# Nanobody mutations at the surface of a bacterial carbon storage regulator

The target is a bacterial carbon storage regulator, or possibly one domain of it, and the binder is a 120-residue nanobody (VHH).

Target sequence: MQNTDKIKVVTESGQSLEVLVTSISAEAIWVLIGEGPHSSKCKLEPTRNGLAYAGSIMGREIIYQRSVKNVREELAQKGQGGASHRWKR

Starting nanobody: QVQLQESGGGLVQAGGSLRLSCAASGSISGIFSMGWYRQAPGKEREFVAGINSDGDTKYADSVKGRFTISRDNDTVYLQMNSLKPEDTAVYYCAAFEILSSRRPVIRLYWGQGTQVTVSS

Modelled complex:
Amino acid sequence: MQNTDKIKVVTESGQSLEVLVTSISAEAIWVLIGEGPHSSKCKLEPTRNGLAYAGSIMGREIIYQRSVKNVREELAQKGQGGASHRWKR
Amino acid sequence: QVQLQESGGGLVQAGGSLRLSCAASGSISGIFSMGWYRQAPGKEREFVAGINSDGDTKYADSVKGRFTISRDNDTVYLQMNSLKPEDTAVYYCAAFEILSSRRPVIRLYWGQGTQVTVSS
Repeated sequence: MQNTDKIKVVTESGQSLEVLVTSISAEAIWVLIGEGPHSSKCKLEPTRNGLAYAGSIMGREIIYQRSVKNVREELAQKGQGGASHRWKR
Repeated sequence: QVQLQESGGGLVQAGGSLRLSCAASGSISGIFSMGWYRQAPGKEREFVAGINSDGDTKYADSVKGRFTISRDNDTVYLQMNSLKPEDTAVYYCAAFEILSSRRPVIRLYWGQGTQVTVSS
């Protein structure tokens, strides 16, 4: 996967960080933390209310502020067209 | 650059204890958080415990109450009590640095790993 599929996540302290998306579905978004050969996979899962995806780095929460509904809609549209699509921040 | 050196692994019977150490060296001023991950054969690397620069600690549910992370200067410790065979894994020290830029990113450093084997 090319490094053009980046999203912005927000830490508990409110800091925005860019991370690379390696796979995406409505149920889970997988990202890589760090760059190069020493990166680590991190799973983002829907929050209880479905308005965001949450995961953790070193035990600290990170949030992708995108609803499950919006992700599902973009996946359905992308599948129809078959073209690459950059995710909204 | 940051170098991490683990020590303290070994063989121990179930119910026993071990204390892991991780010494950080190099350009460590930007390190935001340090901690431990582990990887058992055939499994993915999983988070164990972390401590940030202000001393706040986090633990995986599977080790809560049995493991304690602490820091003394540039060395992070993991006290592992009441060890179970399920704790058998290679334990990796990890450090996270947040790089100052227009789009902040994380640089991740790993140690070489230290084997912990818990026999039943």

Numbering is sequential along each chain and follows no antibody scheme. All structures and binding outcomes here come from computation, not experiment.

The site spans several target strands and loops. In the starting model, nanobody Y37, F47 and F96 surround target M58, with F96 also reaching target I33 and I57. CDR2 faces target G59 and R60, and its D56 forms a salt bridge with that arginine. CDR3 runs along the target strand from Q15 to E18 and on to S40, while framework W110 meets target H38.

Each variant mutates the incumbent, the best nanobody so far, and is compared with it.

## S33->R

Predicted binding with S33->R worsens. The CDR1 serine only grazes target M58, and with arginine the model cannot place the nanobody reliably. A positive charge near target R60 is a plausible cause. The starting design remains the incumbent.

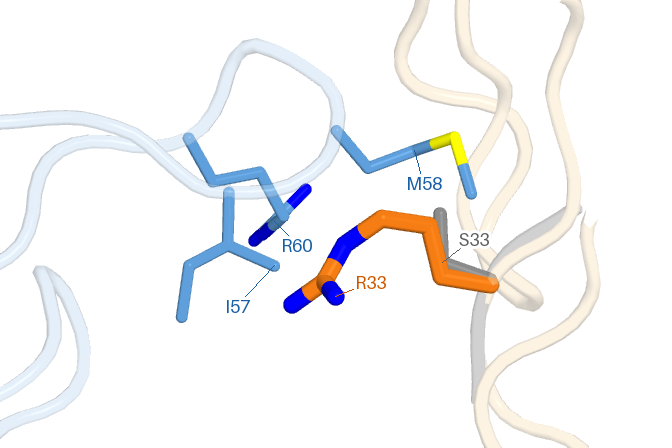
S33->R overlaid on the earlier pose near target I57, M58 and R60, with the old side chain gray, the new one orange and target residues blue. In every panel, a dashed line is a polar contact in that particular model; a bond that most other predictions lack is treated as absent in the text.

## K58->S and I98->L

The predicted effect of K58->S with I98->L is unfavorable for binding. In the incumbent, K58 of CDR2 rests on target G59 and I98 of CDR3 on target Q15. Serine shortens the first side chain and leucine reshapes the second. The complex becomes uncertain, either mutation could be responsible, and both are dropped.

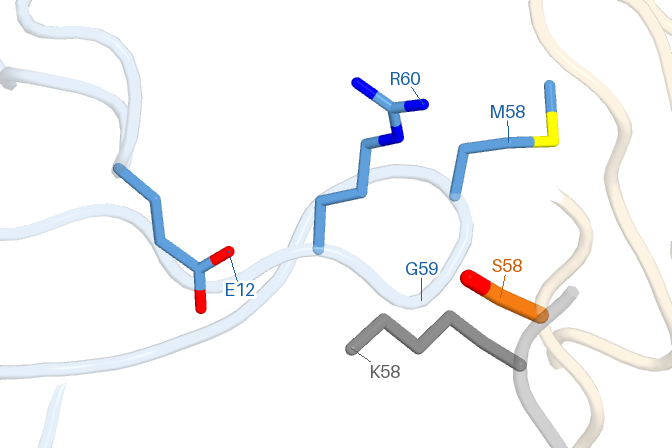
K58->S beside target E12, M58, G59 and R60.

## A94->N, R103->Y and P104->A

The computed binding verdict on A94->N, R103->Y and P104->A is a decline. Tyrosine cannot keep the salt bridge from R103 to target E18, although it removes a like charge near target R89. Alanine loosens the backbone where P104 hydrogen-bonds to that glutamate, and asparagine adds polarity near target M58. No dependable structure separates these CDR3 effects, and the incumbent stands.

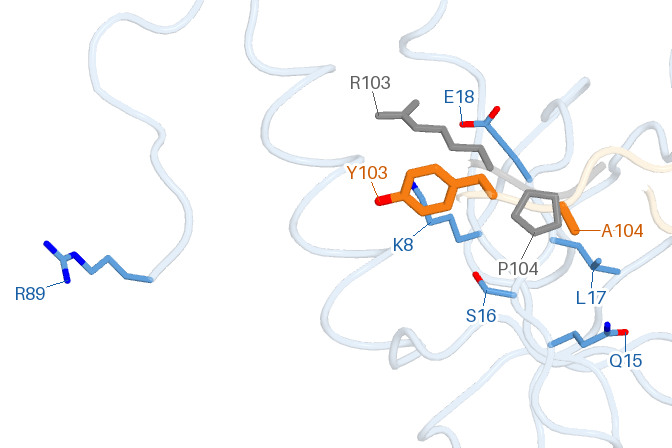
P104->A and R103->Y with target K8, Q15 to E18, and R89.

## S33->V, N52->E and F96->Y

Taken together, S33->V, N52->E and F96->Y leave predicted binding about the same. Valine sits more fully against target M58, and E52 in CDR2 adds a salt bridge to its existing contact with target R60. Y96 keeps the phenylalanine's partners, target I33, I57 and M58. The added contacts bring no net benefit, so none of the mutations is kept.

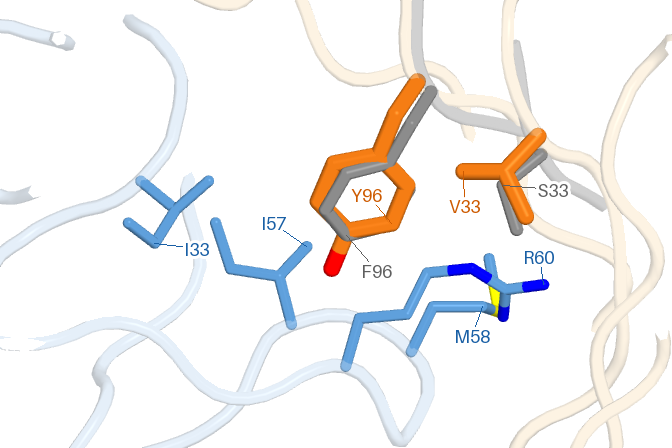
F96->Y and S33->V among target I33, I57, M58 and R60.

## L108->K

With L108->K, modelled binding worsens. The CDR3 leucine lies against target S40, whereas the lysine variant has no well-defined placement. Since the mutation stands alone, it suggests that this position prefers a nonpolar side chain to a charge that must shed water at the interface. Leucine stays.

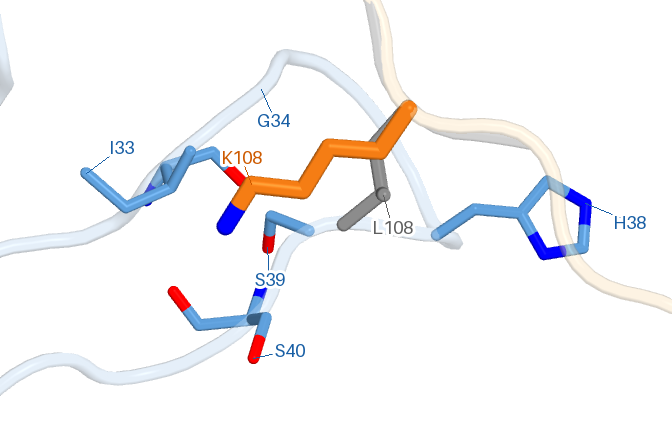
L108->K overlaid on the earlier pose near target I33, G34 and H38 to S40.

## G50->T, D56->E and P104->T

The combination G50->T, D56->E and P104->T is predicted to be unfavorable for binding. Threonine adds bulk where CDR2's G50 skims target M58, and glutamate lengthens the side chain that pairs with target R60. The second threonine replaces the proline whose backbone bonds to target E18. The new geometry is unresolved, leaving the cause open and the incumbent unchanged.

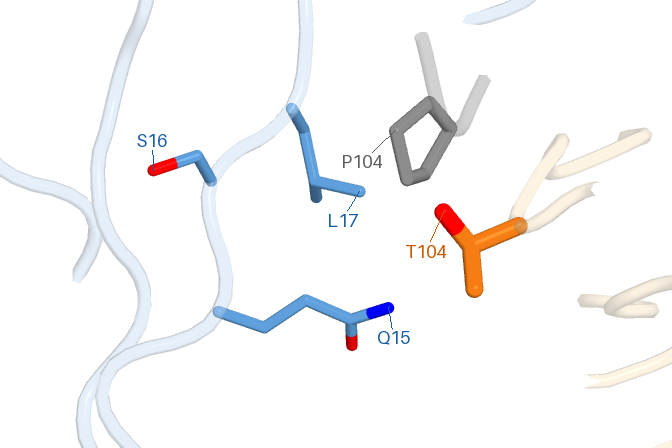
P104->T overlaid on the earlier pose beside target Q15, S16 and L17.

## G50->L and L108->R

For G50->L with L108->R, the verdict is poorer predicted binding. Leucine may crowd target M58, which glycine only just reaches, and arginine puts a charge where L108 meets target S40. The model finds no convincing arrangement. This echoes the lysine result at position 108, although G50->L may contribute, and the variant is discarded.

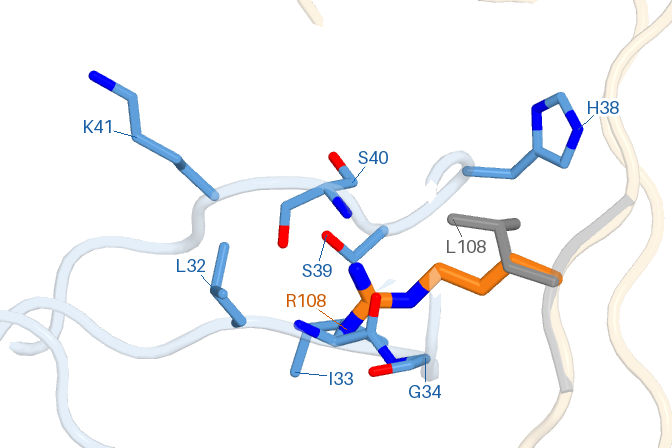
L108->R overlaid on the earlier pose near target L32 to G34 and H38 to K41.

## S33->Y and V105->I

Overall, S33->Y with V105->I leaves computed binding essentially unaffected. Tyrosine extends over target M58 and R60, so position 33 evidently has room for a large side chain. In CDR3, I105 keeps the valine's faint contact with target E35 but not E18, and nanobody I98 leaves target Q15. Gains and losses may cancel, and the incumbent is retained.

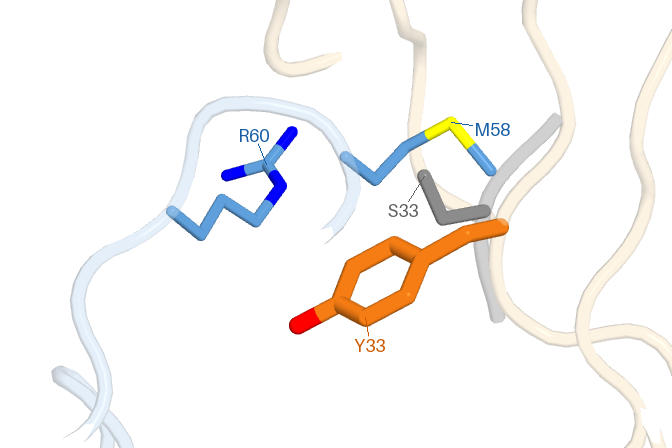
S33->Y against target M58 and R60.

## P104->N and I106->A

Predicted binding with P104->N and I106->A improves. The proline's backbone hydrogen bond with target E18 gives way to one from N104 to the backbone of target S16. I106 lies against target L17 and I33, while the smaller alanine only brushes target I33, G34, E35 and H38. Nanobody I98 also loses target Q15.

The gain despite these losses suggests that CDR3 settles into a better fit, though neither mutation can be credited alone. This variant becomes the incumbent. In it, nanobody I98 meets target L17, and the L108 backbone hydrogen-bonds with target H38.

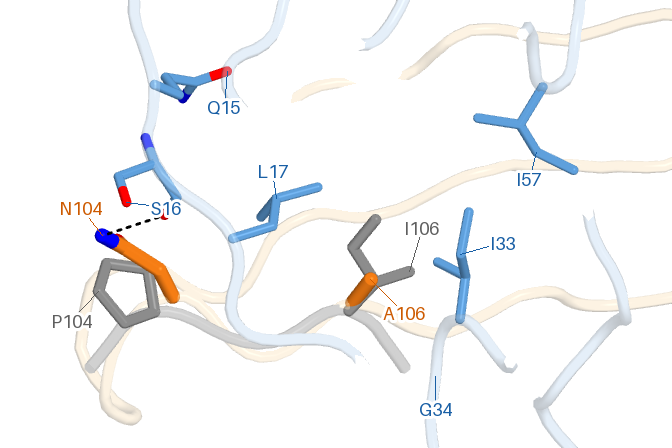
I106->A and P104->N with target Q15 to L17, I33, G34 and I57.

## G50->D, L108->A and Y109->S

The expected effect of G50->D, L108->A and Y109->S is strongly unfavorable for binding. Alanine strips away most of the side chain touching target S40 and M58, and serine removes the CDR3 ring resting on target H38. Aspartate adds charge where glycine has no consistent contact. No reliable complex emerges, plausibly because so much packing surface disappears, and all three are rejected.

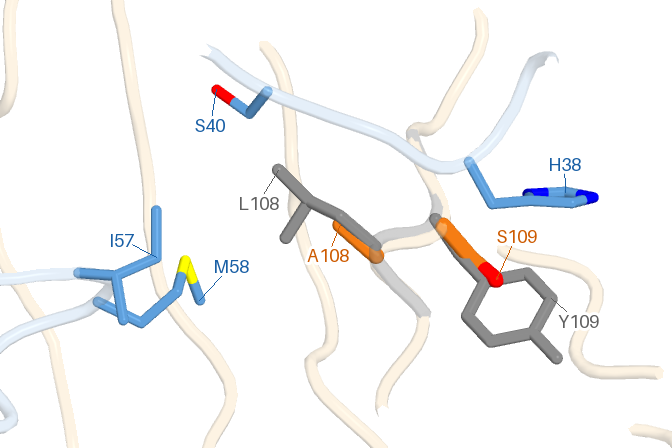
L108->A and Y109->S overlaid on the earlier pose near target H38, S40, I57 and M58.

## S33->R, R102->K and Y109->D

The verdict on S33->R, R102->K and Y109->D is much poorer predicted binding. S33 now sits against target M58, and arginine there was already unfavorable alone. Aspartate removes the aromatic contact with target H38, while R102 in CDR3 has no lasting partner to lose. The docking is uncertain, but positions 33 and 109 are the likelier causes. The incumbent stands.

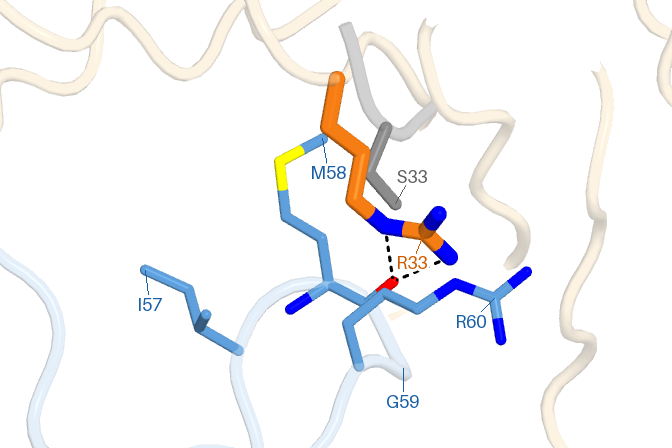
S33->R near target I57 to R60.

## R107->T

On balance, R107->T leaves predicted binding about level. The CDR3 arginine leans on target H38, whereas threonine only grazes target G34, and the backbone-to-backbone hydrogen bond between nanobody L108 and target H38 is lost. The contacts do not explain why this costs so little, but the positive charge appears dispensable. The mutation is not adopted.

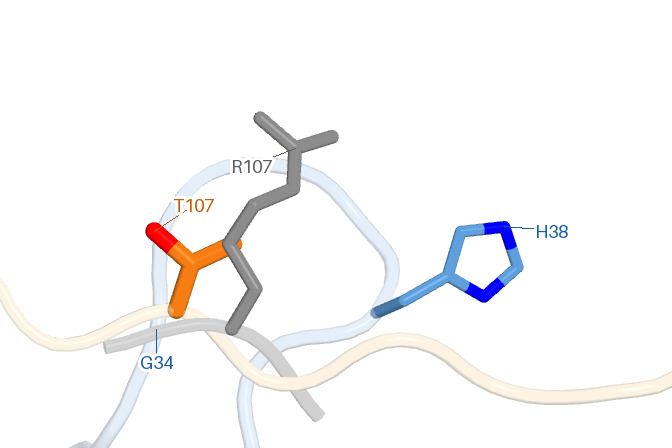
R107->T with target G34 and H38.

## K58->L and Y109->K

Computed binding with K58->L and Y109->K worsens sharply. Leucine replaces the long, charged side chain lying on target G59, and lysine replaces the flat ring on target H38. The model cannot settle on a complex. Loss of the tyrosine again accompanies a large decline, though its share is not isolated, and neither mutation is kept.

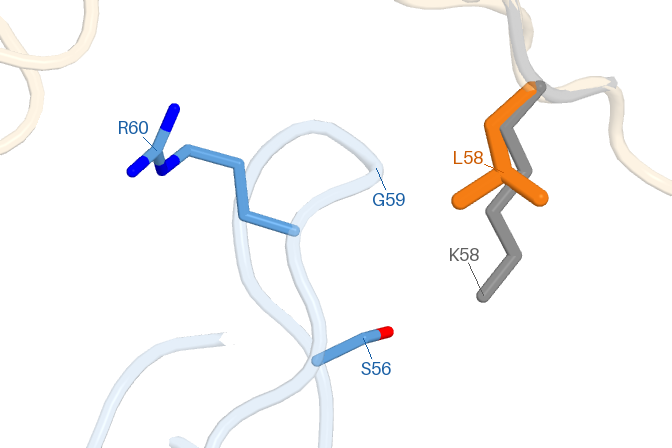
K58->L overlaid on the earlier pose near target S56, G59 and R60.

## I98->V and A106->L

The pair I98->V and A106->L is computed to be unfavorable for binding. Valine shortens the side chain touching target L17. Leucine restores bulk where alanine skirts target I33, G34, E35 and H38, which may obstruct the loop's new fit. With no trustworthy structure this remains an inference, and I98 and A106 stay.

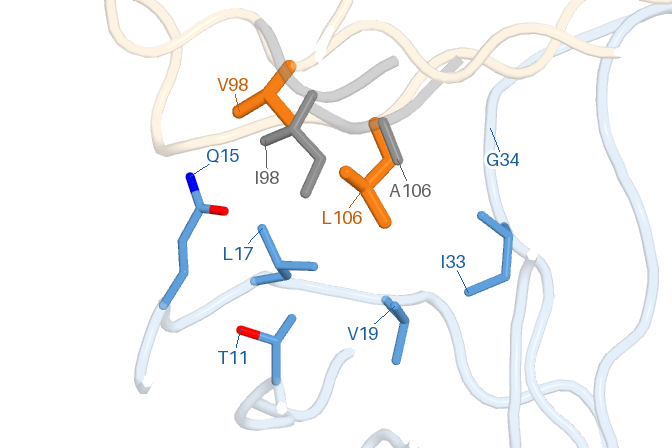
A106->L and I98->V among target T11, Q15, L17, V19, I33 and G34.

## L108->M

The verdict on L108->M is improved predicted binding. Methionine keeps the backbone-to-backbone hydrogen bond with target H38 and the contacts with target S40 and M58. It gives up a further hydrogen bond to that histidine but now reaches target I57. A long, flexible, uncharged side chain seems to fill this space best, consistent with the poorer lysine, arginine and alanine variants. This becomes the incumbent.

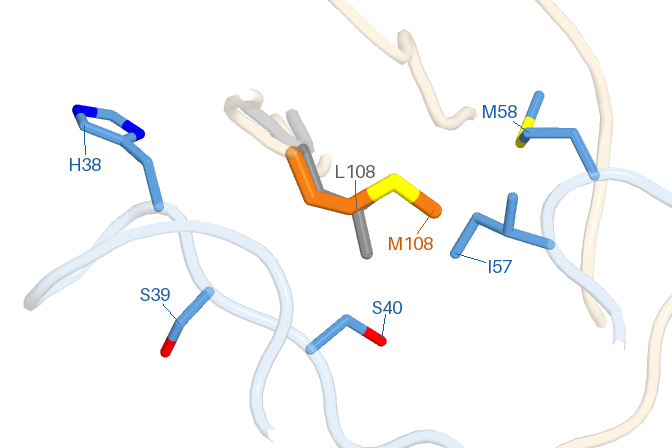
L108->M with target H38 to S40, I57 and M58.

## M34->R, K58->R and R107->L

Together, M34->R, K58->R and R107->L give much better predicted binding. In the incumbent, K58 lies against the like-charged target R60. Arginine stays there but adds a salt bridge to target E12, contact with target G59 and a hydrogen bond to its backbone, using a guanidinium group that can serve several partners at once.

L107 preserves the contact with target H38 without a charge, and R34 in CDR1, like the methionine, hardly reaches target M58. Elsewhere, nanobody N104 gains contact with target S16, M108 meets target S39, and W110 hydrogen-bonds to the backbone of that serine. R58 offers the clearest explanation but is not isolated. All three mutations enter the incumbent.

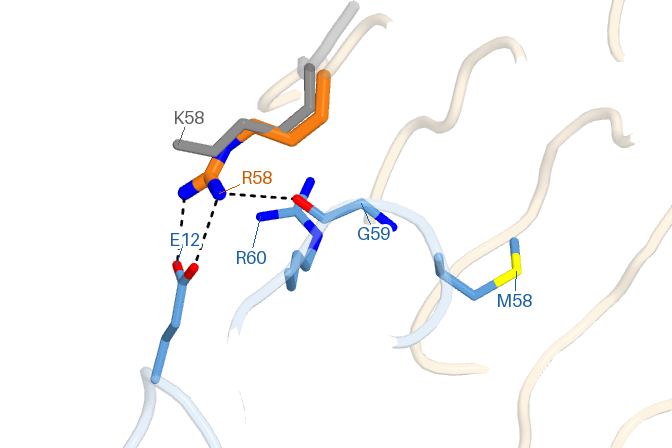
K58->R with target E12, M58, G59 and R60.

## Y109->M

Modelled binding with Y109->M worsens greatly. Methionine still touches target H38, but other CDR3 contacts disappear: N104 with target S16, A106 with target L17, and M108 with target S39. The rigid ring may brace the whole loop, which would fit the large declines in the serine, aspartate and lysine variants. Tyrosine stays.

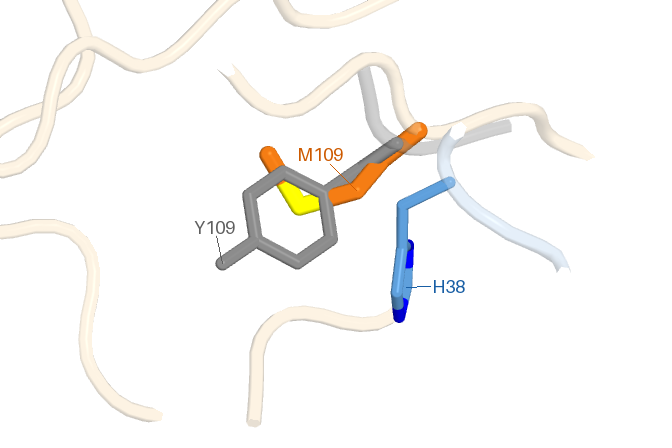
Y109->M beside target H38.

## S33->E and R58->K

The predicted effect of S33->E with R58->K is unfavorable for binding. Glutamate keeps the contact with target M58 and adds a salt bridge to target R60. Lysine remains next to that arginine but loses the interactions with target E12 and G59. The result supports a role for nanobody R58, although the glutamate may carry its own cost. The incumbent is unchanged.

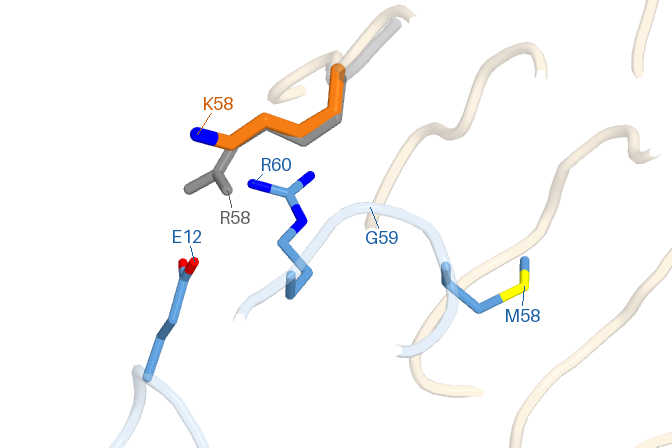
R58->K with target E12, M58, G59 and R60.

## S33->E and F96->L

For S33->E with F96->L, the verdict is far poorer predicted binding. Leucine keeps target M58 but loses target I33 and I57. E33 again pairs with target R60, while nanobody N52 and D56 lose their hold on it. A new backbone hydrogen bond between nanobody A106 and target G34 does not compensate. Reduced hydrophobic packing and competition for the arginine may both contribute, and the variant is rejected.

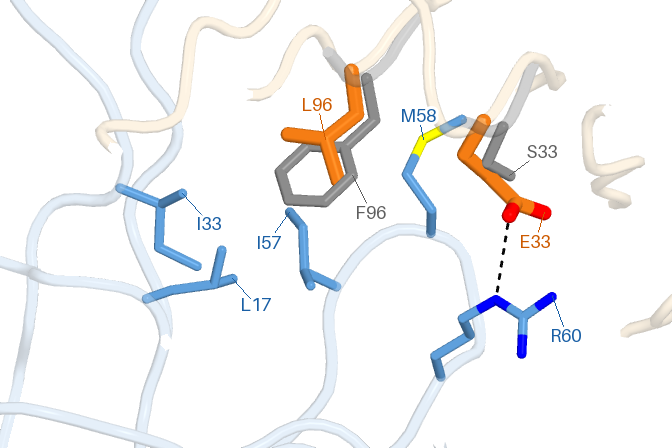
F96->L and S33->E among target L17, I33, I57, M58 and R60.

## The resulting design

The best design carries M34->R, K58->R, P104->N, I106->A, R107->L and L108->M. Its interface is modelled with confidence, and its predicted binding is far better than that of the starting nanobody.

Final sequence: QVQLQESGGGLVQAGGSLRLSCAASGSISGIFSRGWYRQAPGKEREFVAGINSDGDTRYADSVKGRFTISRDNDTVYLQMNSLKPEDTAVYYCAAFEILSSRRNVALMYWGQGTQVTVSS

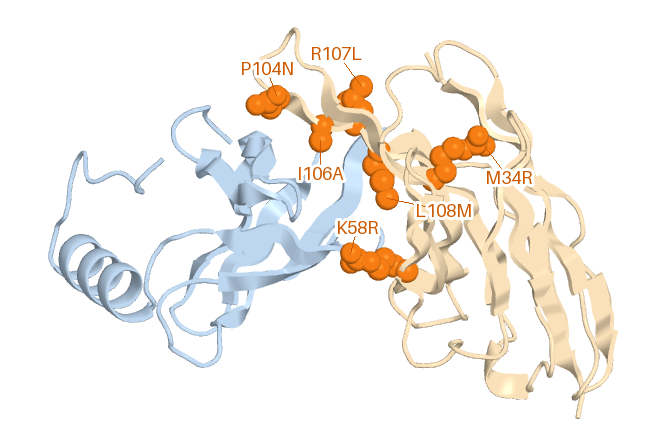
The final complex, with the target pale blue, the nanobody pale orange and side chains that differ from the start as orange spheres.

## What the target favors

The predictions favor a largely nonpolar enclosure around target M58, built from nanobody Y37, F47, A94, F96 and M108. An aromatic ring at 96 and methionine at 108 extend it to target I57. Around target H38, they favor tyrosine at nanobody position 109, whose replacement always accompanies a large decline, with leucine acceptable at 107.

The favored polar contacts are nanobody D56 with target R60, and nanobody R58 with target E12 and the G59 backbone. Along target S16 and L17, the preferred arrangement is N104 with I98 and a small A106. Support for these residues comes from combined mutations, so their individual contributions are less certain.

The predictions argue against a positive charge at nanobody positions 33 and 108 and, more tentatively, against replacing G50 or shrinking F96. Extra acidic partners for target R60 bring no net gain in any variant tested.